The target is excisionase from Enterobacterales. The site examined here combines a helical surface with a short stretch of strand and the loop at the N-terminus, and the binder is a nanobody (VHH).

Target sequence: MINLDCIPISAYCQYTGESVEAINKRLQRQFWIEGVHVLKVNGAKERWIDLVEVSKWARRNKMNLSSLGG

Starting nanobody sequence: EVQLVESGGGLVQAGGSLRLFCAASGFTDRIILMAWLRQAPGKRREWVAMILSDGTTHYADSVKDRFTISRDNAKNTVSLQMNSLKPEDTAIYFCAALSSRSYPSLRFKSHWGQGTQVTVSS

Modelled complex:
Amino acid sequence: MINLDCIPISAYCQYTGESVEAINKRLQRQFWIEGVHVLKVNGAKERWIDLVEVSKWARRNKMNLSSLGG
Amino acid sequence: EVQLVESGGGLVQAGGSLRLFCAASGFTDRIILMAWLRQAPGKRREWVAMILSDGTTHYADSVKDRFTISRDNAKNTVSLQMNSLKPEDTAIYFCAALSSRSYPSLRFKSHWGQGTQVTVSS
């Protein structure tokens, strides 16, 4: 069974209210890892968010998006 | 109980058009997006088109400019207009939805229809 495990970064930002800049800072601070939580699909295309990995990360850190800020 | 029911599949000649419909019911969580995916014989399921709650759309490169996803909120339906169909578009097409219990929860849930067959003859 194949789930909707990954979505475009713009869809994720629309749902969460976060900016792309907030996600970039999360990657820079190594809270999220390129190739794990944020996936690059072809160089010209929008990055994607791995929803499974993001959910695991959030539960392991006992956090939600509001505690991280925008 | 969440249900997604696809319709509108069939046999069509190459270059022709077809419109798929997906009726959604039973959702109690917020729907983040609805999508169409397809699975050709012997291939992995691939995404085709997505529509977000604000109406923003995304398309796979292989169908861009030929397919149009749209949503009718009054009827709680999503459709896929498929133009300039090619034999390579032959597949089972699935309607899917991604939901979440509440913002800012990161508890996502996917829902799937049974699929509808589209066959494009040359």

Residues are numbered sequentially along each chain, without an antibody numbering scheme. All structures and binding outcomes described here are computed rather than measured. In the starting model, CDR1 and CDR3 gather around target Y15, CDR2 lies along the target from P8 to Q14, and framework residues meet the target's N-terminus and W48. Each step alters the current lead, meaning the best design so far, and its swaps are carried forward only if the variant ranks higher.

In silico, the affinity of the L98F and P104N variant declines relative to the starting design. In the starting CDR3, L98 rests against target L51, and P104 against target N64 and L65. The variant cannot be placed reliably on the target, so its contacts are unknown, and this step does not separate the two swaps.

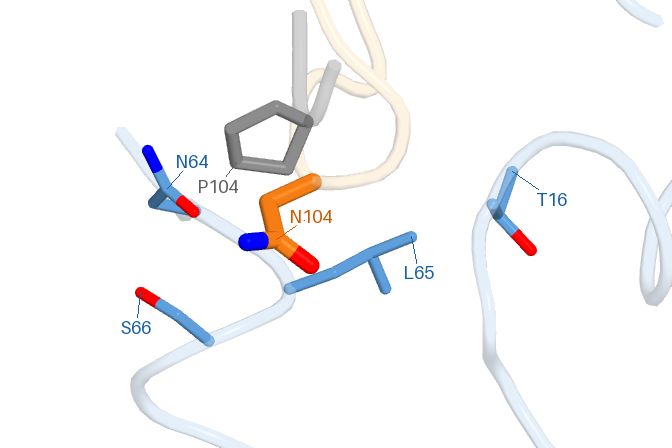
P104N is shown near target T16, N64, L65 and S66, with the old side chain in gray, the new one in orange and target residues in blue. Each close-up shows one of several predicted models, with close polar atoms joined by dashes; the description keeps to bonds found in a majority of the models.

For Y103P, predicted binding goes up, and the variant becomes the current lead. The CDR3 tyrosine lies against target Y15 and T16 and hydrogen bonds to the T16 backbone, whereas proline only grazes Y15. Its neighbors gain, however: the backbone of binder R101 bonds to target Y15, P104 meets the same tyrosine, and L106 reaches target Y12. Proline restricts the backbone and may favor a loop shape that fits better as a whole.

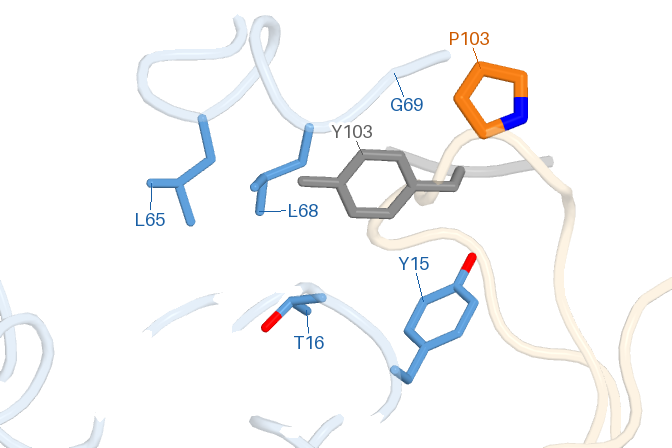
Y103P is shown with target Y15, T16 and L65.

Following L33F, the modelled complex is less stable. In the current lead, this CDR1 leucine touches I7 on a target strand. Phenylalanine yields no dependable pose, so crowding by the larger, more rigid ring is only a possible explanation.

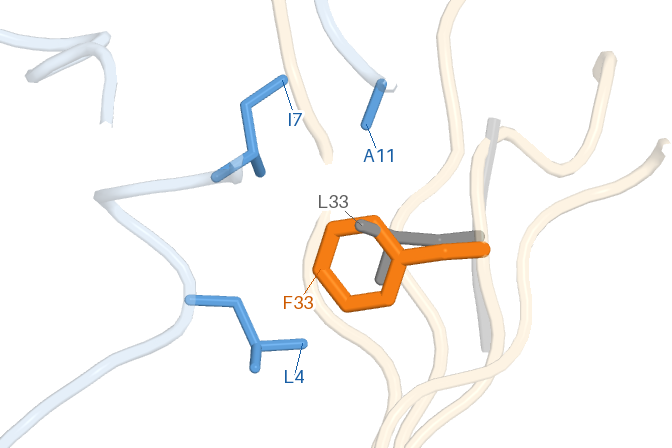
L33F is shown with target L4, I7 and A11.

The binder is next changed by L98F alone, and binding is predicted to suffer. Binder L98 sits against the aliphatic side chains of target I7 and L51, while the variant's position is uncertain. This swap is therefore unfavorable even without P104N, perhaps because the patch has room for leucine but little for an aromatic ring.

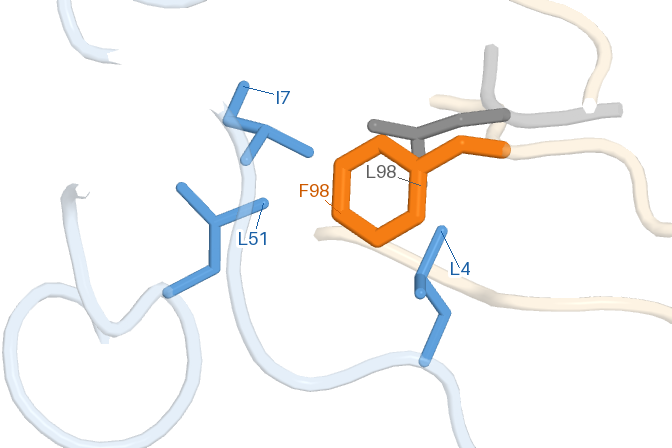
L98F is shown with target L4, I7 and L51.

With L106I in place, the binder is expected to underperform the current lead. In CDR3, L106 nestles among target Y12, V54, A58 and L65, and its backbone hydrogen bonds to target S55. Isoleucine retains only A58 and L65. Since the two residues are the same size, the loss points to shape, with isoleucine branching closer to the backbone.

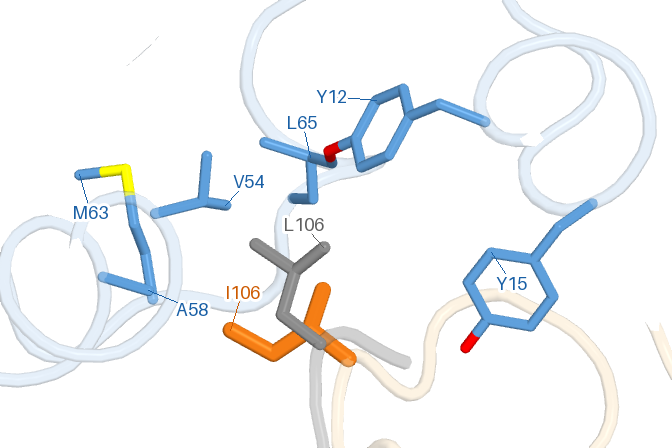
L106I is shown among target Y12, V54, A58 and L65.

The computed affinity of the R30F and H58Y variant improves on the current lead, and both swaps are kept. In CDR1, F30 leans on target Y15 as arginine does, but without a charge. In CDR2, H58 touches only target P8 in the preceding lead; tyrosine keeps that contact, adds target A11, and hydrogen bonds to S10 and the A11 backbone. Binder S102 and P103 also gain contact with target Y15, while binder L33 and L98 lose target I7. The richer contacts of Y58 suggest a contribution, but neither swap is tested alone.

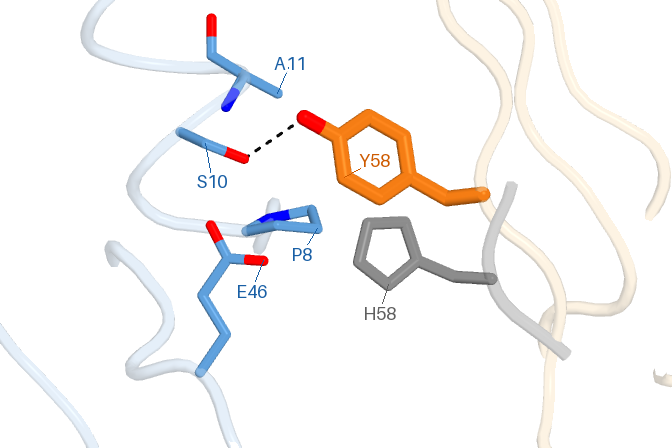
H58Y is shown with target P8, S10, A11 and E46.

For Y58H combined with P103V, predicted binding drops sharply. Histidine again reaches only target P8, giving up the tyrosine's interactions with S10 and A11. Valine still touches target Y15, although it lacks the ring that constrains proline's backbone. Lost CDR2 contacts, a looser CDR3 or both could be responsible.

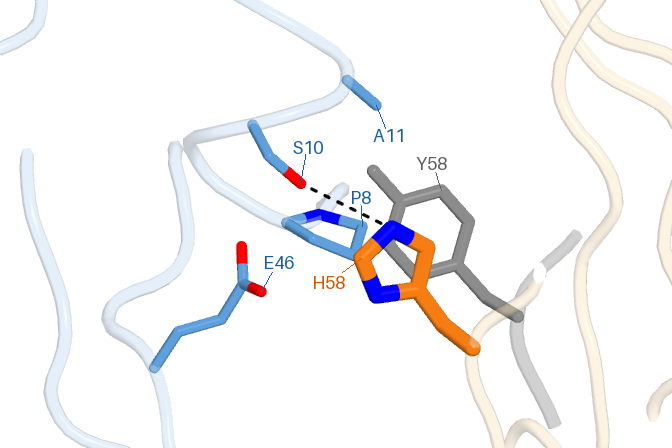
Y58H is shown with target P8, S10, A11 and E46.

After L106M, the complex is predicted to be less stable. Methionine preserves the contacts with target Y12 and A58 and the backbone bond to S55, but lets go of V54 and L65. Together with the isoleucine result, this suggests that the hollow between the target helices prefers leucine's particular shape, and that hydrophobicity alone is insufficient.

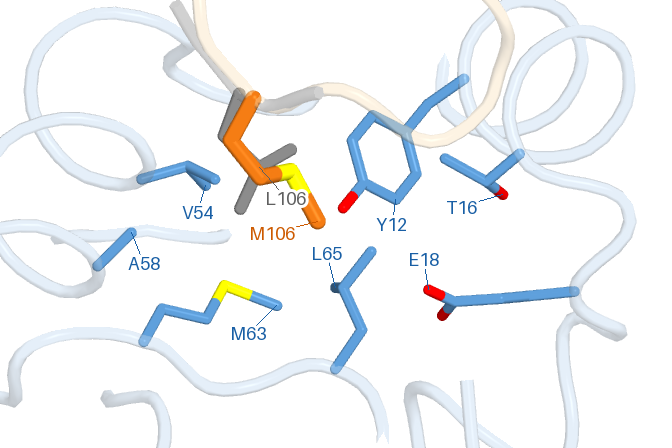
L106M is shown among target Y12, V54, A58 and L65.

The next swap is F108K, which brings a large predicted impairment of binding. In the current lead, this CDR3 phenylalanine spans target Y15 and L51. The lysine variant has no trustworthy placement. A likely cost is the replacement of a broad nonpolar ring with a charged group in a hydrophobic part of the interface.

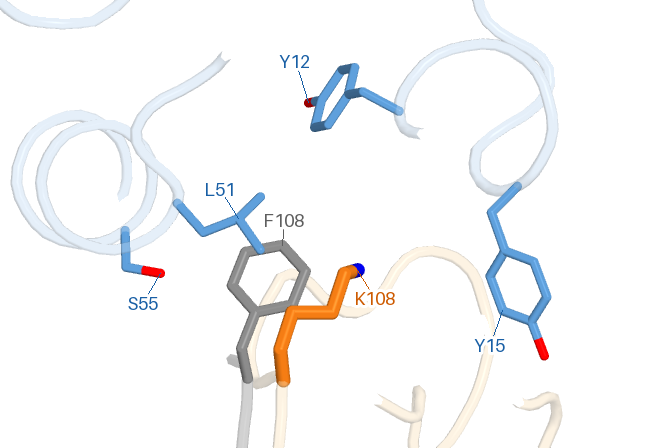
F108K is shown with target Y12, Y15, L51 and S55.

Carrying L98P and F108Y, the binder is expected to fall far short of the current lead. Both original residues touch target L51, with binder L98 also meeting target L4 and binder F108 meeting target Y15. No reliable arrangement emerges for the variant. Proline might distort the base of CDR3, and tyrosine might bury an unpaired hydroxyl, but their effects cannot be separated.

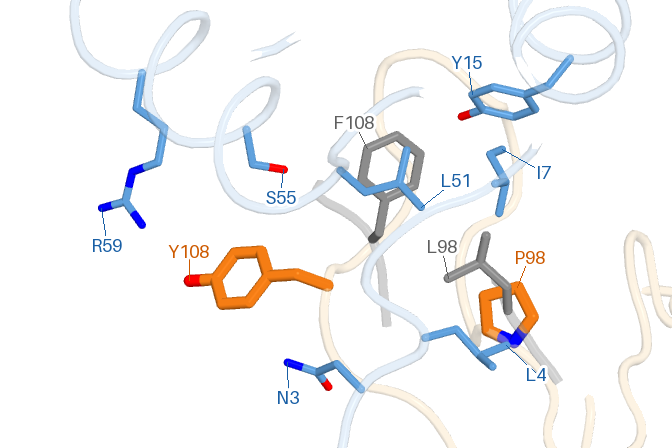
L98P and F108Y are shown near target L4, Y15 and L51, with the variant laid onto the earlier design's pose.

In silico, affinity declines for the S105N and R107H variant. Asparagine keeps the CDR3 backbone bond to target Y15, and histidine loses only the arginine's glancing contact with target S55. These local changes explain little. Farther away, binder Y58 loses its hold on target A11 and binder S102 its bond to Y15, which may outweigh the renewed contact of L33 and L98 with target I7.

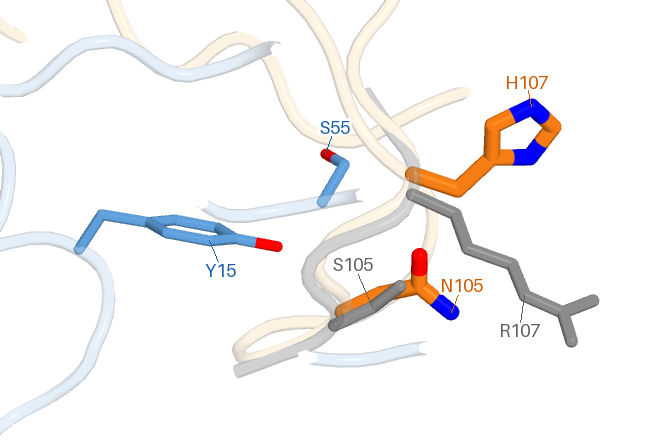
S105N and R107H are shown with target Y15 and S55.

For S100L together with S105W, modelled binding goes down steeply. Both CDR3 serines hydrogen bond to target Y15, with S105 doing so through its backbone. The variant cannot be positioned with confidence. Bulky replacements may crowd the loop around that tyrosine, although this step alone cannot assign the loss to either one.

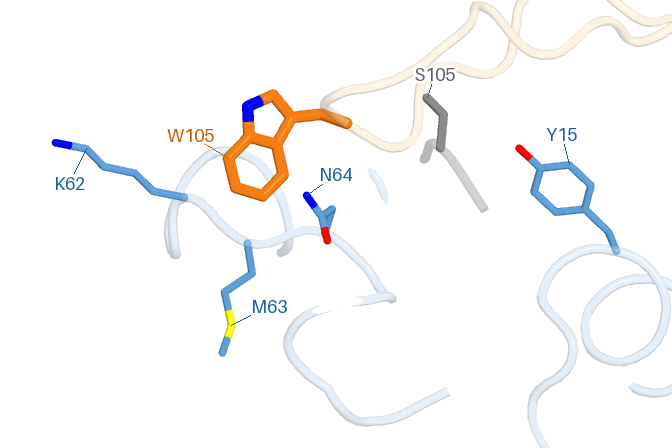
S105W is shown near target Y15, K62, M63 and N64, with the variant laid onto the earlier design's pose.

Following P104W, the computed complex is much less stable. Binder P104 rests on target T16, whereas tryptophan reaches toward target L65 and S66. Binder P103 gains a backbone bond to target Y15, but both it and F30 lose their packing against that residue, and L106 parts from target Y12. The large side chain appears to find new contacts at the expense of the surrounding fit.

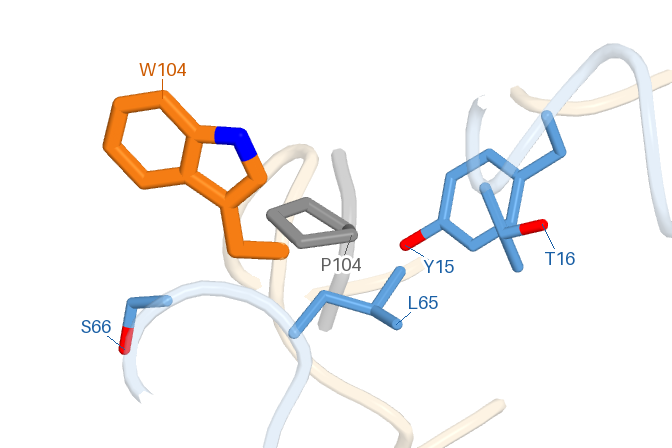
P104W is shown with target Y15, T16, L65 and S66.

The binder is then changed by S100L alone, and the predicted result is severely impaired binding. Leucine lacks the hydroxyl through which serine bonds to target Y15, and the variant again has no well-defined pose. This swap is thus enough for a large loss without S105W, plausibly through the missing bond, the added bulk or both.

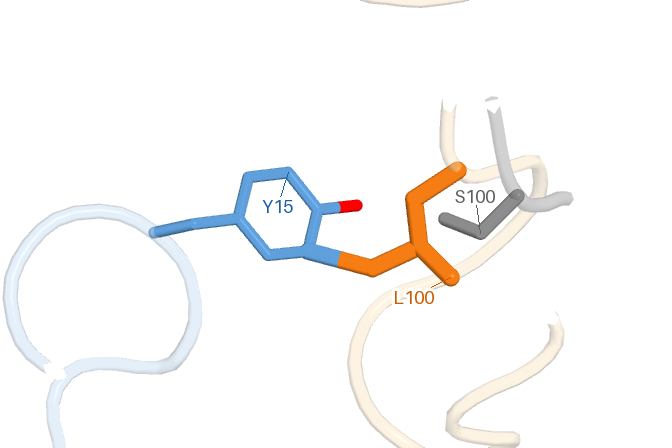
S100L is shown beside target Y15.

With S110R in place, the binder is predicted to outbind the current lead, and the swap is carried forward. Serine at this end of CDR3 simply touches target N3. Arginine lies against target L4, hydrogen bonds to its backbone and forms a salt bridge with target D5. Its length and positive charge seem well suited to this loop, even though binder L98 loses target L4 and S102 loses its bond to target Y15.

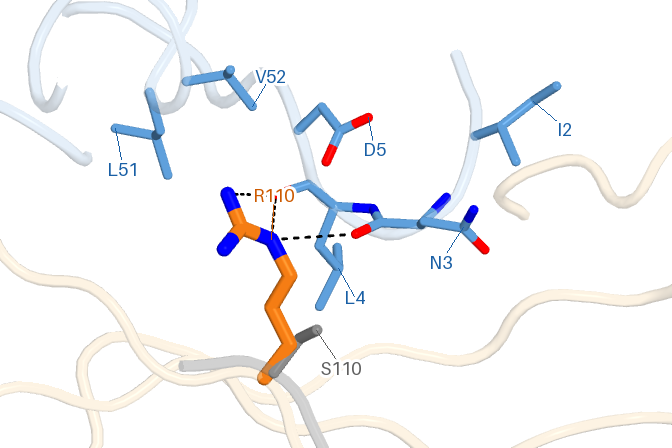
S110R is shown with target N3, L4, D5 and L51.

The computed affinity of the P104M variant falls far below that of the current lead. Like tryptophan, methionine trades target T16 for L65 and S66. Binder F30 and F108 no longer press against target Y15, and the S105 backbone bond to it disappears, although that of S102 returns. Both single replacements of P104 disturb packing around Y15, suggesting that proline helps organize this region.

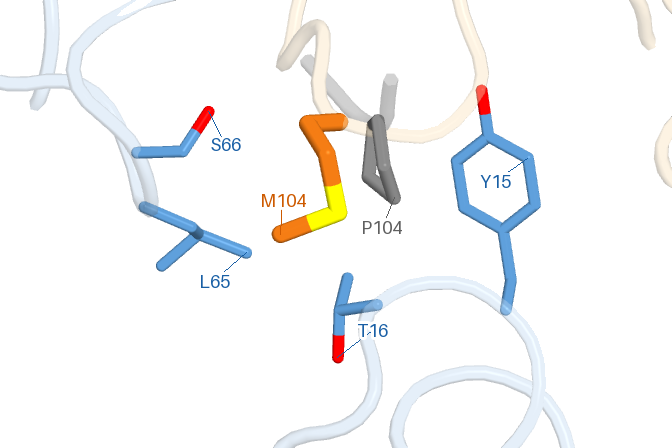
P104M is shown with target Y15, T16, L65 and S66.

For S53M with D54S, predicted binding goes up, and both CDR2 swaps are retained. Binder S53 only brushes target Q14, and methionine has no persistent target contact. S54 keeps the aspartate's hydrogen bond to Q14 while shedding its packing and negative charge. Binder S102 regains its backbone bond to target Y15, but the contacts do not clearly explain the gain or show which swap supplies it.

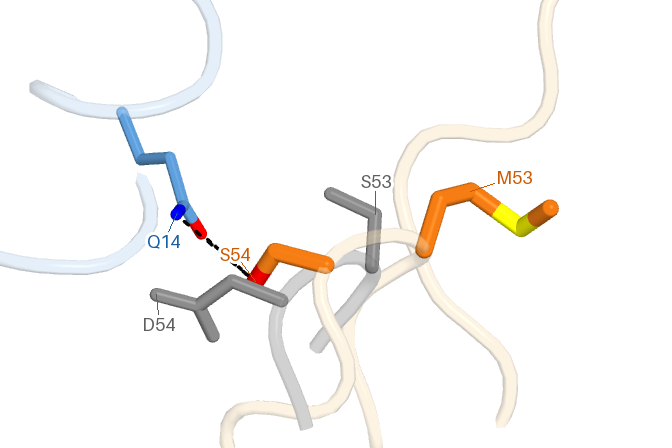
S53M and D54S are shown beside target Q14.

The best design of the series carries R30F, S53M, D54S, H58Y, Y103P and S110R. It ranks far above the start in predicted binding, and its interface is modelled with confidence.

Final nanobody sequence: EVQLVESGGGLVQAGGSLRLFCAASGFTDFIILMAWLRQAPGKRREWVAMILMSGTTYYADSVKDRFTISRDNAKNTVSLQMNSLKPEDTAIYFCAALSSRSPPSLRFKRHWGQGTQVTVSS

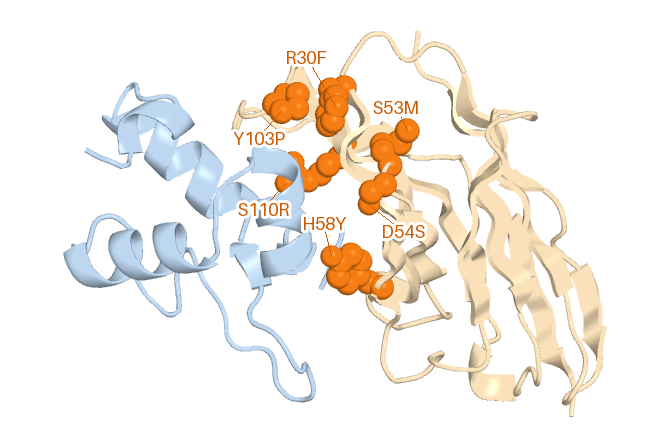
The whole final complex is shown with the target in pale blue, the binder in pale orange and the side chains that differ from the start as orange spheres.

Overall, the predictions favor a binder that encloses target Y15. Binder F30, I32, P103 and F108 supply nonpolar surfaces, a small hydroxyl-bearing S100 supplies a hydrogen bond, and the backbone at 102 and 105 adds further bonds. Proline is preferred at both 103 and 104, probably for loop shape. Nearby hydrophobic patches favor leucine at binder 98, against target L51, and at binder 106, against target Y12, V54 and A58.

Toward the edges of the site, the predictions favor a long, positive side chain at binder 110, facing target L4 and D5. Tyrosine at binder 58, beside target P8, S10 and A11, and serine at binder 54, beside target Q14, also belong to the favored design, although they, like F30 and M53, are supported only by paired swaps. The changes to avoid are phenylalanine at binder 33 or 98, a bulky nonpolar residue at 100, large replacements for P104, lysine at 108, and even close substitutes for L106.